# Fitting a nanobody to NirD

A tryptophan on a beta strand is the most distinctive residue of the site we are looking at. It belongs to our target, the nitrite reductase small subunit NirD from Aeromonas, and shares the site with greasy loop residues and arginine side chains.

Here is the target: MKDDKDGTQLCGQWHRVCELAALPEQAGRSAWLEGRVLALFRLGEHVYALDGVDPLAGVAVLGRGLVGDAGGEPVVASPLYKQRYALMDGRCLDDPALSVACWPVRLEGSEVWVQLG

And here is the starting nanobody: QVQLVESGGGLVQAGGSLRLSCAASGFIENIGMVNWFRRAPGKEREFVAAIRWSDGSAFYTDSVQGRFTISRDHAKNTVSLQMNSLRPEDTAVYYCAAEVPEGTLFYDYWGQGTRVTVSA

Modelled complex:
């Protein structure tokens, strides 16, 4: 039996995005992948992937946000409205009604891979 | 190979106006967002304004809304920032940044900055 309505999102495909060296340390970079703009953030050996669209403005600017720390949690502040989004899960720290999509990332040697779907 | 040059900075008294300009060379296709950022002495860079090159949609940080206007000129390949009702707290180096796609990634190209000083 096929369960297309909800289960297939858990089987999303991994996509190679870029070399790790192409991502700036402690900052973000936007990427175009499978019809959407992502925001990739590199903090040391960790890379995070969020939707690139700032949900307040509907504009793909989140990859240019300021990376910071909120109580030990890595965040990015939107460049337009300064709302802070947690890099680990995409929730907005300043408005519980807001969030951005967050996707799993893995490193394969020097390559960054993101799971979409 | 993409170069951005800001101009129009200077010294102005509070309440005055300045117009900053950002001229692009080395490319004109597929520019995404063009932004102005500023860095005040001893502070981190902050966003000021953005314009989508394709349709001219403009966005501003709250502290400049109603005082600053960002615009684009396709014929001159420039983005301008008209700054009115300037305040001492607007004193900063202003940077222009453009979003250029290269492969899967979008790269930000930055100008060298233009200094704005607003005296009381």
């Amino acid at each position: 039996m096929k369960d297309d309505k909800d289960g297939t999102q858990l089987c999303g495909q991994w996509h190679r995005v870029c070399e790790l060296a192409a991502l700036p340390e402690q900052a973000g970079r936007s990427a175009w992948l499978e019809g959407r703009v992502l925001a990739l953030f590199r903090l040391g050996e960790h890379v995070y992937a969020l939707d690139g669209v700032d949900p307040l403005a509907g504009v793909a600017v989140l990859g240019r946000g300021l990376v910071g720390d909120a109580g030990g949690e890595p965040v990015v502040a939107s460049p337009l409205y300064k709302q802070r989004y947690a890099l680990m899960d995409g929730r907005c720290l300043d408005d519980p009604a807001l969030s951005v999509a967050c996707w799993p990332v893995r490193l394969e040697g020097s390559e960054v891979w993101v799971q979409l779907g | 190979q993409v170069q951005l040059v800001e101009s129009g900075g200077g010294l102005v008294q509070a309440g005055g106006s300045l117009r900053l300009s950002c001229a692009a060379s080395g490319f004109i296709e597929n520019i995404g967002m063009v932004n102005w950022f500023r860095r005040a002495p001893g502070k981190e860079r902050e966003f000021v304004a953005a314009i989508r090159w394709s349709d001219g949609s403009a966005f501003y940080t709250d502290s400049v809304q109603g005082r600053f206007t960002i615009s684009r000129d396709h014929a001159k390949n420039t983005v301008s920032l008209q700054m009115n009702s300037l305040r001492p707290e607007d004193t900063a180096v202003y940077y222009c940044a453009a979003e250029v796609p290269e492969g899967t990634l979008f790269y930000d190209y930055w100008g060298q900055g233009t200094r704005v000083t607003v005296s009381a």

All the structures and binding effects that follow come from computation, and none has been measured. Numbering runs sequentially along each chain, with no antibody scheme.

At the outset, the binder's CDR3 lies along that strand, making backbone hydrogen bonds to target Ser30 and Trp32. Binder Glu99 forms a salt bridge with target Arg64, while binder Met33, Phe47 and Phe59 rest on the target's loops around Val59 and Leu80. A script makes each candidate by substitution in the best design so far, which we call the template.

## Around target Arg64 and the Ser30 strand

We begin with Asn35→Tyr and Tyr107→Ile, a pair predicted to be neutral. In CDR1, the new tyrosine leans on target Arg64, as the asparagine does. In CDR3, isoleucine takes over the contact with target Arg29. Both positions keep their partners, and the starting design remains the template.

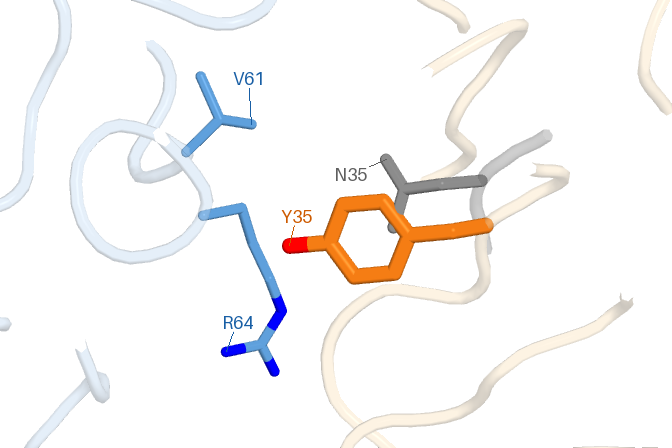
Asn35→Tyr is shown near target Val61 and Arg64, with the old side chain gray, the new one orange and target residues blue. In every panel, a dashed line is a polar contact in that particular model; the description keeps to bonds found in a majority of the models.

Phe106→Glu with Asp108→Ile, both in CDR3, is predicted to be deleterious. In the template, Phe106 lies against target Ser30 and Ala31, and Asp108 only grazes target Arg64. The candidate cannot be placed reliably, so we have no new contacts to read. Putting a charge where a ring covers the strand is plausibly costly, but we cannot separate the two substitutions.

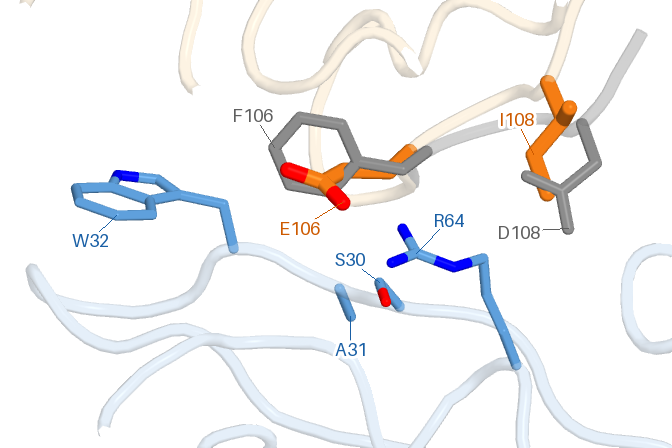
Phe106→Glu and Asp108→Ile appear with target Ser30, Ala31, Trp32 and Arg64.

For Met33→Arg in CDR1, the predicted effect is deleterious. Methionine makes a hydrophobic contact with target Val59, whereas the arginine candidate yields no trustworthy arrangement of the complex. The contacts therefore cannot tell us why it fares badly.

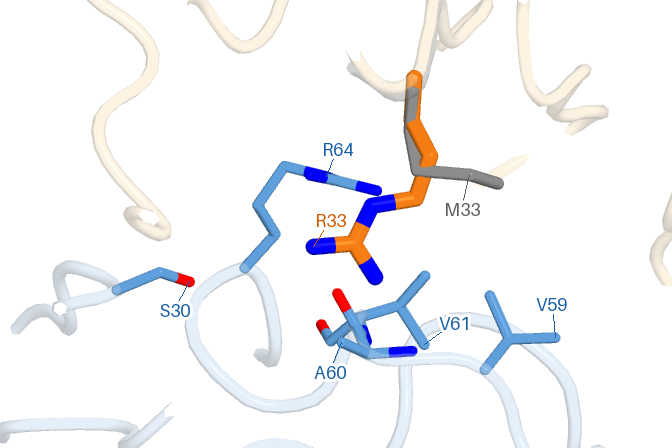
Met33→Arg is laid onto the template's pose, near target Val59, Ala60, Val61 and Arg64.

Combining Glu99→Met and Leu105→Gly is predicted to be deleterious. In the template's CDR3, Glu99 pairs with target Arg64, and Leu105 nestles among target Cys18, Arg29 and Ala31. This candidate's placement is also uncertain. Still, methionine cannot form a salt bridge and glycine has no side chain to fill the space, so either loss could be responsible.

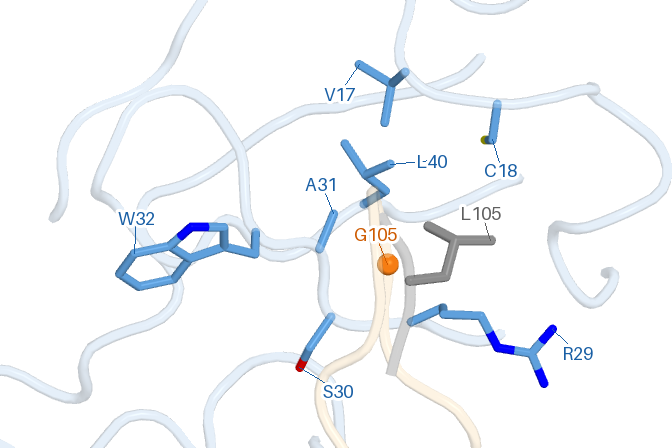
Leu105→Gly is overlaid on the template's pose, among target residues including Cys18, Arg29 and Ala31.

Asn35→His with Tyr107→Phe comes out neutral in the prediction. Histidine keeps the contact with target Arg64, adds a hydrogen bond to it and reaches target Val61, while phenylalanine stays against target Arg29. Notice that an added hydrogen bond need not bring a gain, perhaps because polar groups must give up water to form it.

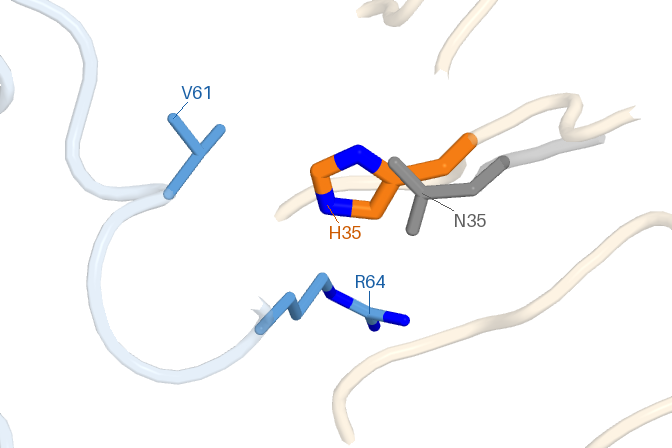
Asn35→His is drawn beside target Val61 and Arg64.

On its own, Tyr107→Phe is predicted to be neutral. The ring still meets target Arg29, which suggests that the hydroxyl contributes little. Elsewhere, binder Met33 parts from target Val59 and binder Asn35 from target Arg64, at no evident cost. Our template is still the starting design.

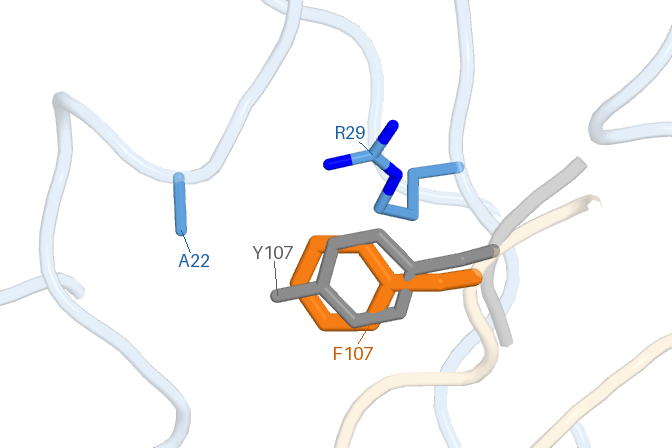
Tyr107→Phe is shown with target Ala22 and Arg29.

## CDR2 and the target's Val59 loop

Arg52→Gln, in CDR2, is predicted to be beneficial. The arginine only brushes target Gly58 and Val59, and the glutamine has no lasting contact with the target. Binder Asn35 also loses target Arg64, and binder Phe47 loses target Pro79, so the contacts do not explain the gain. This candidate becomes the template, and Gln52 goes forward.

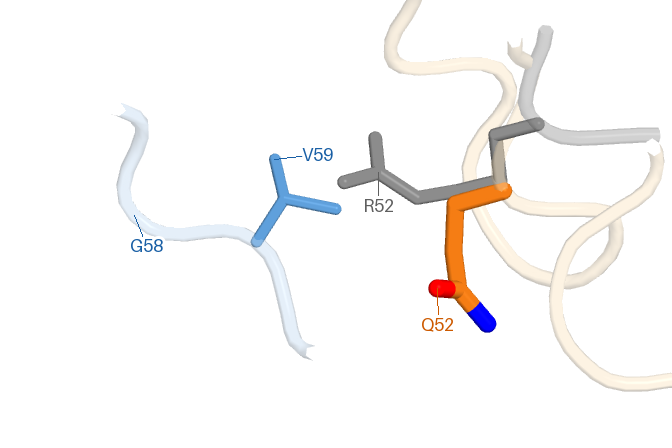
Arg52→Gln appears next to target Gly58 and Val59.

## CDR3 and target Trp32

Now take Pro101→Leu together with Thr104→Lys: the pair is predicted to be strongly beneficial. Proline has no steady partner on the target, but leucine settles against Trp32. At binder position 104, lysine preserves the backbone hydrogen bond with target Trp32 and the contact with Val17. It also reaches target Leu33, and it hydrogen bonds to the target backbone at Arg16, where threonine uses Val17.

Leucine suits a broad indole ring, and lysine can lay its hydrocarbon stem across greasy residues while its tip stays polar. Either or both may supply the gain, and both enter the template.

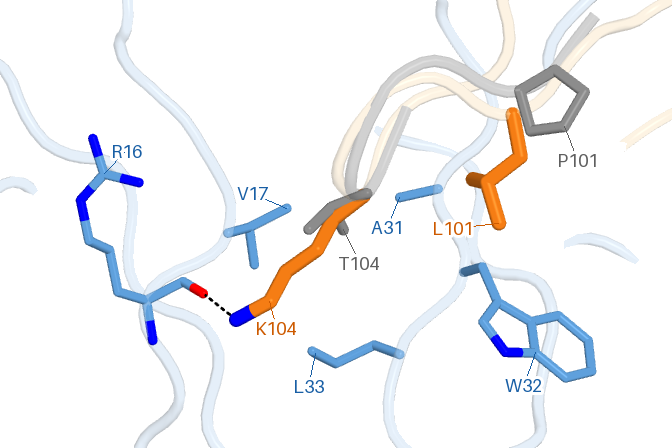
Pro101→Leu and Thr104→Lys are shown with target Arg16, Val17, Trp32 and Leu33.

The prediction for Leu101→Met with Phe106→Trp is strongly deleterious. In the current template, both Leu101 and Phe106 touch target Trp32. Methionine keeps that contact, but the new tryptophan loses it while staying on target Ser30 and Ala31. Farther off, binder Asn35 gains a hydrogen bond to target Arg64, and binder Phe59 leaves target Tyr81. The larger ring may fit poorly, although the methionine could share the blame.

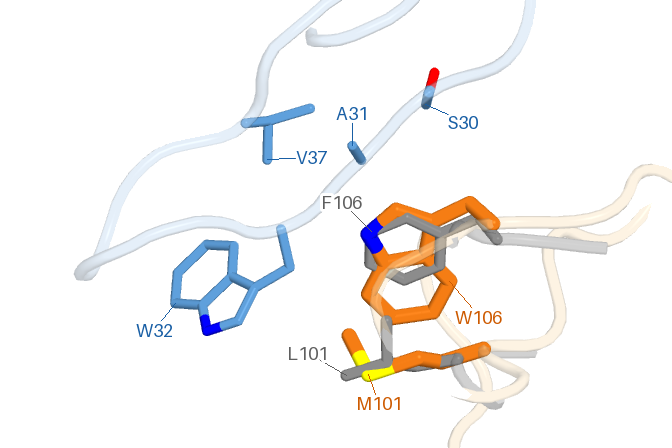
Leu101→Met and Phe106→Trp are drawn with target Ser30, Ala31, Trp32 and Val37.

Leu101→Ile is predicted to be deleterious. Where leucine rests against target Trp32, isoleucine hardly reaches it, and binder Phe59 again loses target Tyr81. The two side chains have the same atoms, so shape is the likely issue: isoleucine branches closer to the backbone and puts less bulk at its far end.

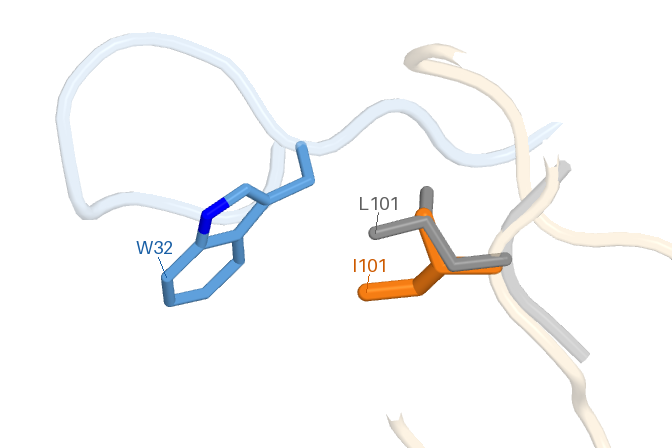
Leu101→Ile is shown beside target Trp32.

With Phe106→Leu, we get a deleterious prediction. Leucine retains the backbone hydrogen bond and the packing at target Ser30, but gives up target Ala31 and Trp32. Binder Phe59 comes off target Tyr81 as well. Being hydrophobic is apparently not enough here without the reach of the flat ring.

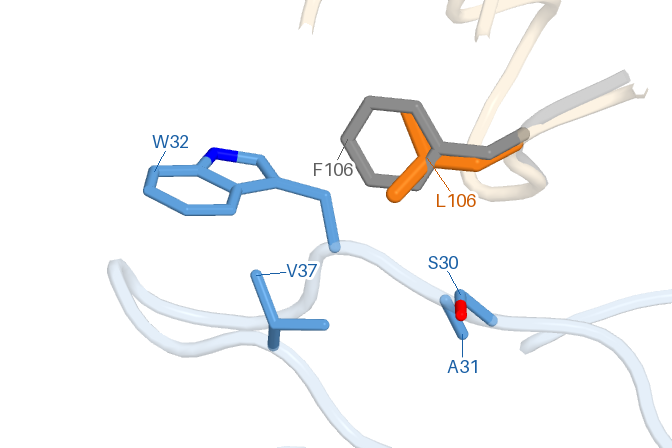
Phe106→Leu appears with target Ser30, Ala31, Trp32 and Val37.

Phe106→Ala is predicted to be strongly deleterious. Like leucine, alanine holds on to target Ser30 and loses Ala31 and Trp32, and the distant contact with target Tyr81 goes too. The list of partners does not explain the larger penalty, but a methyl group presumably leaves much more of the strand uncovered.

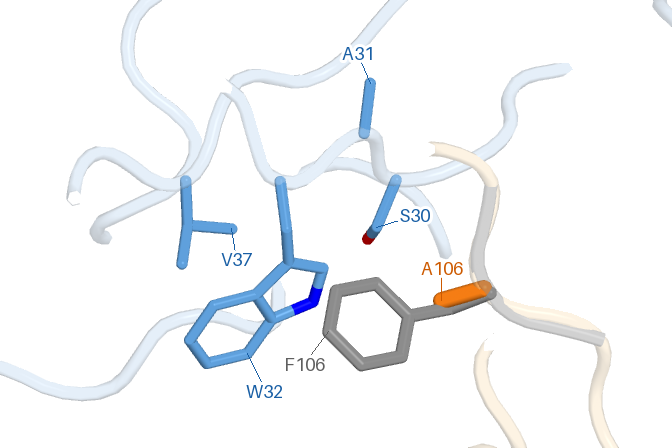
Phe106→Ala is drawn near target Ser30, Ala31, Trp32 and Val37.

For Phe106→Thr, the computed effect is strongly deleterious. Threonine stays on target Ser30 and adds a hydrogen bond, involving backbone, with target Arg29, yet it misses Ala31 and Trp32. The wider interface shifts too: binder Phe47 gains target Pro79, while binder Met33, Phe59 and Leu105 lose target Val59, Tyr81 and Leu23, respectively. A small polar residue seems unable to stand in for the ring. The template keeps Leu101 and Phe106.

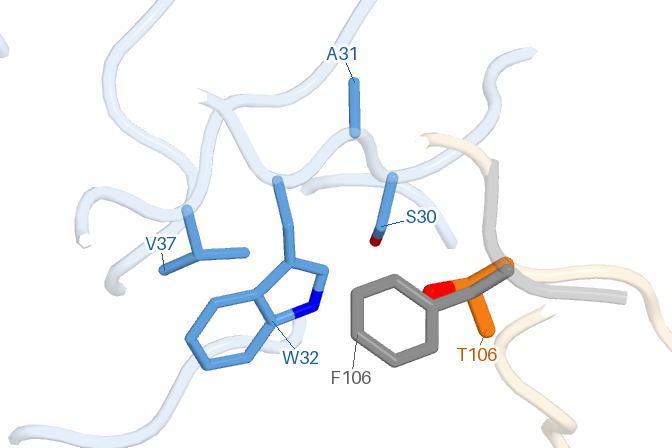
Phe106→Thr is shown alongside target Ser30, Ala31, Trp32 and Val37.

## The target's Ala60 loop and Arg29 patch

Met33→Arg, made on the template carrying Gln52, Leu101 and Lys104, is predicted to be beneficial. Methionine's contact with target Val59 gives way to a hydrogen bond from arginine to the backbone of target Ala60, and binder Phe59 trades target Tyr81 for Val61. These gains may outweigh the repulsion expected from target Arg64 nearby.

Recall that the same substitution is predicted to be deleterious in the starting design. Perhaps arginine pays off only when the rest of the interface holds it in position, although we cannot say which intervening substitution matters. Arg33 joins the template.

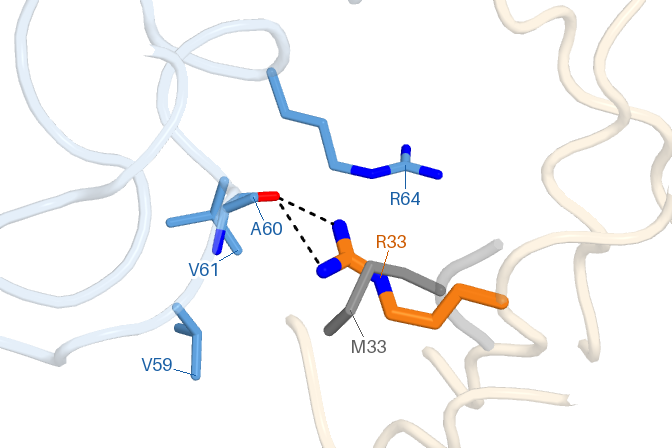
Met33→Arg is drawn with target Val59, Ala60, Val61 and Arg64.

In this new setting, Tyr107→Phe is predicted to be neutral. Either ring lies against target Arg29, so the hydroxyl again looks dispensable. The template retains its tyrosine.

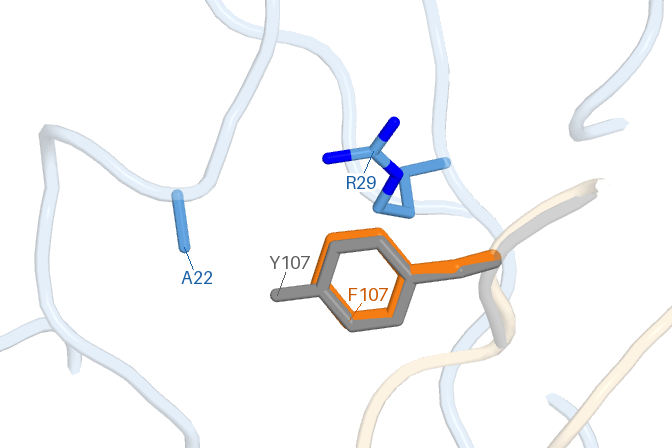
Tyr107→Phe appears beside target Ala22 and Arg29.

Pairing Arg33→Ile with Leu105→Met is predicted to be deleterious. Isoleucine touches target Ala60 and Val61, but its side chain cannot make arginine's hydrogen bond. Methionine keeps target Cys18, Arg29 and Ala31 and picks up Leu40, while letting go of Ala22 and Leu23. The cost could lie in the missing hydrogen bond, the altered packing or both, and neither substitution is kept.

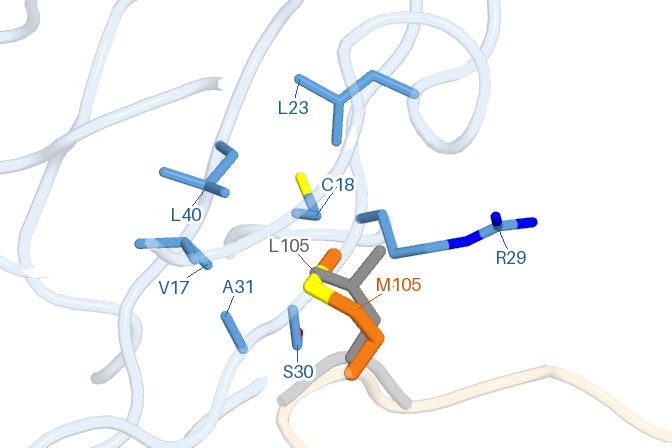
Leu105→Met is shown among target Cys18, Leu23, Arg29, Ala31 and Leu40.

## The whole interface

The best design carries Met33→Arg, Arg52→Gln, Pro101→Leu and Thr104→Lys. Together they are predicted to be strongly beneficial relative to the start, and the interface is modelled with moderate confidence.

Its sequence is: QVQLVESGGGLVQAGGSLRLSCAASGFIENIGRVNWFRRAPGKEREFVAAIQWSDGSAFYTDSVQGRFTISRDHAKNTVSLQMNSLRPEDTAVYYCAAEVLEGKLFYDYWGQGTRVTVSA

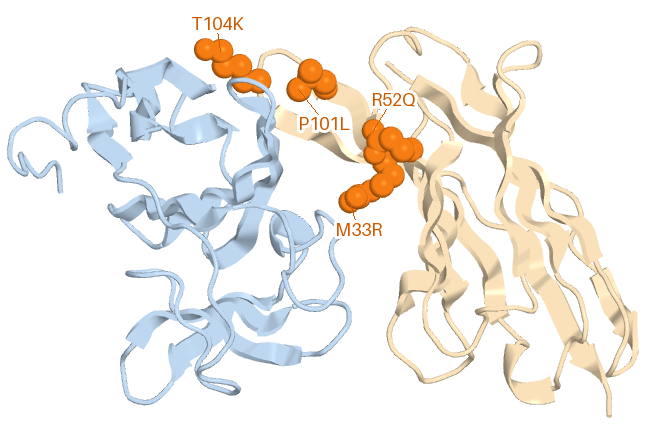
The whole complex is shown with the target pale blue, the binder pale orange and the side chains that differ from the start as orange spheres.

So what does this target want? The predictions favor a CDR3 that pairs its backbone with target Ser30 and Trp32 and covers that strand with well-fitted hydrophobic side chains. The clearest cases are phenylalanine at binder position 106 and leucine at 101, both against target Trp32. With support only from paired substitutions, they also favor a long lysine at 104, leucine at 105 and an acidic Glu99 facing target Arg64.

Along the target's loops, the favored binder has aromatic Phe47 and Phe59, both untested, and glutamine in place of arginine at 52. Arg33 reaches the target backbone, but is favored only in the improved setting. Binder positions 35 and 107 appear tolerant of the replacements tried.

What the predictions advise against is shrinking binder position 106 or putting isoleucine at 101. Less certainly, they disfavor glutamate or tryptophan at 106, removing the charge at 99, and replacing the leucine at 105.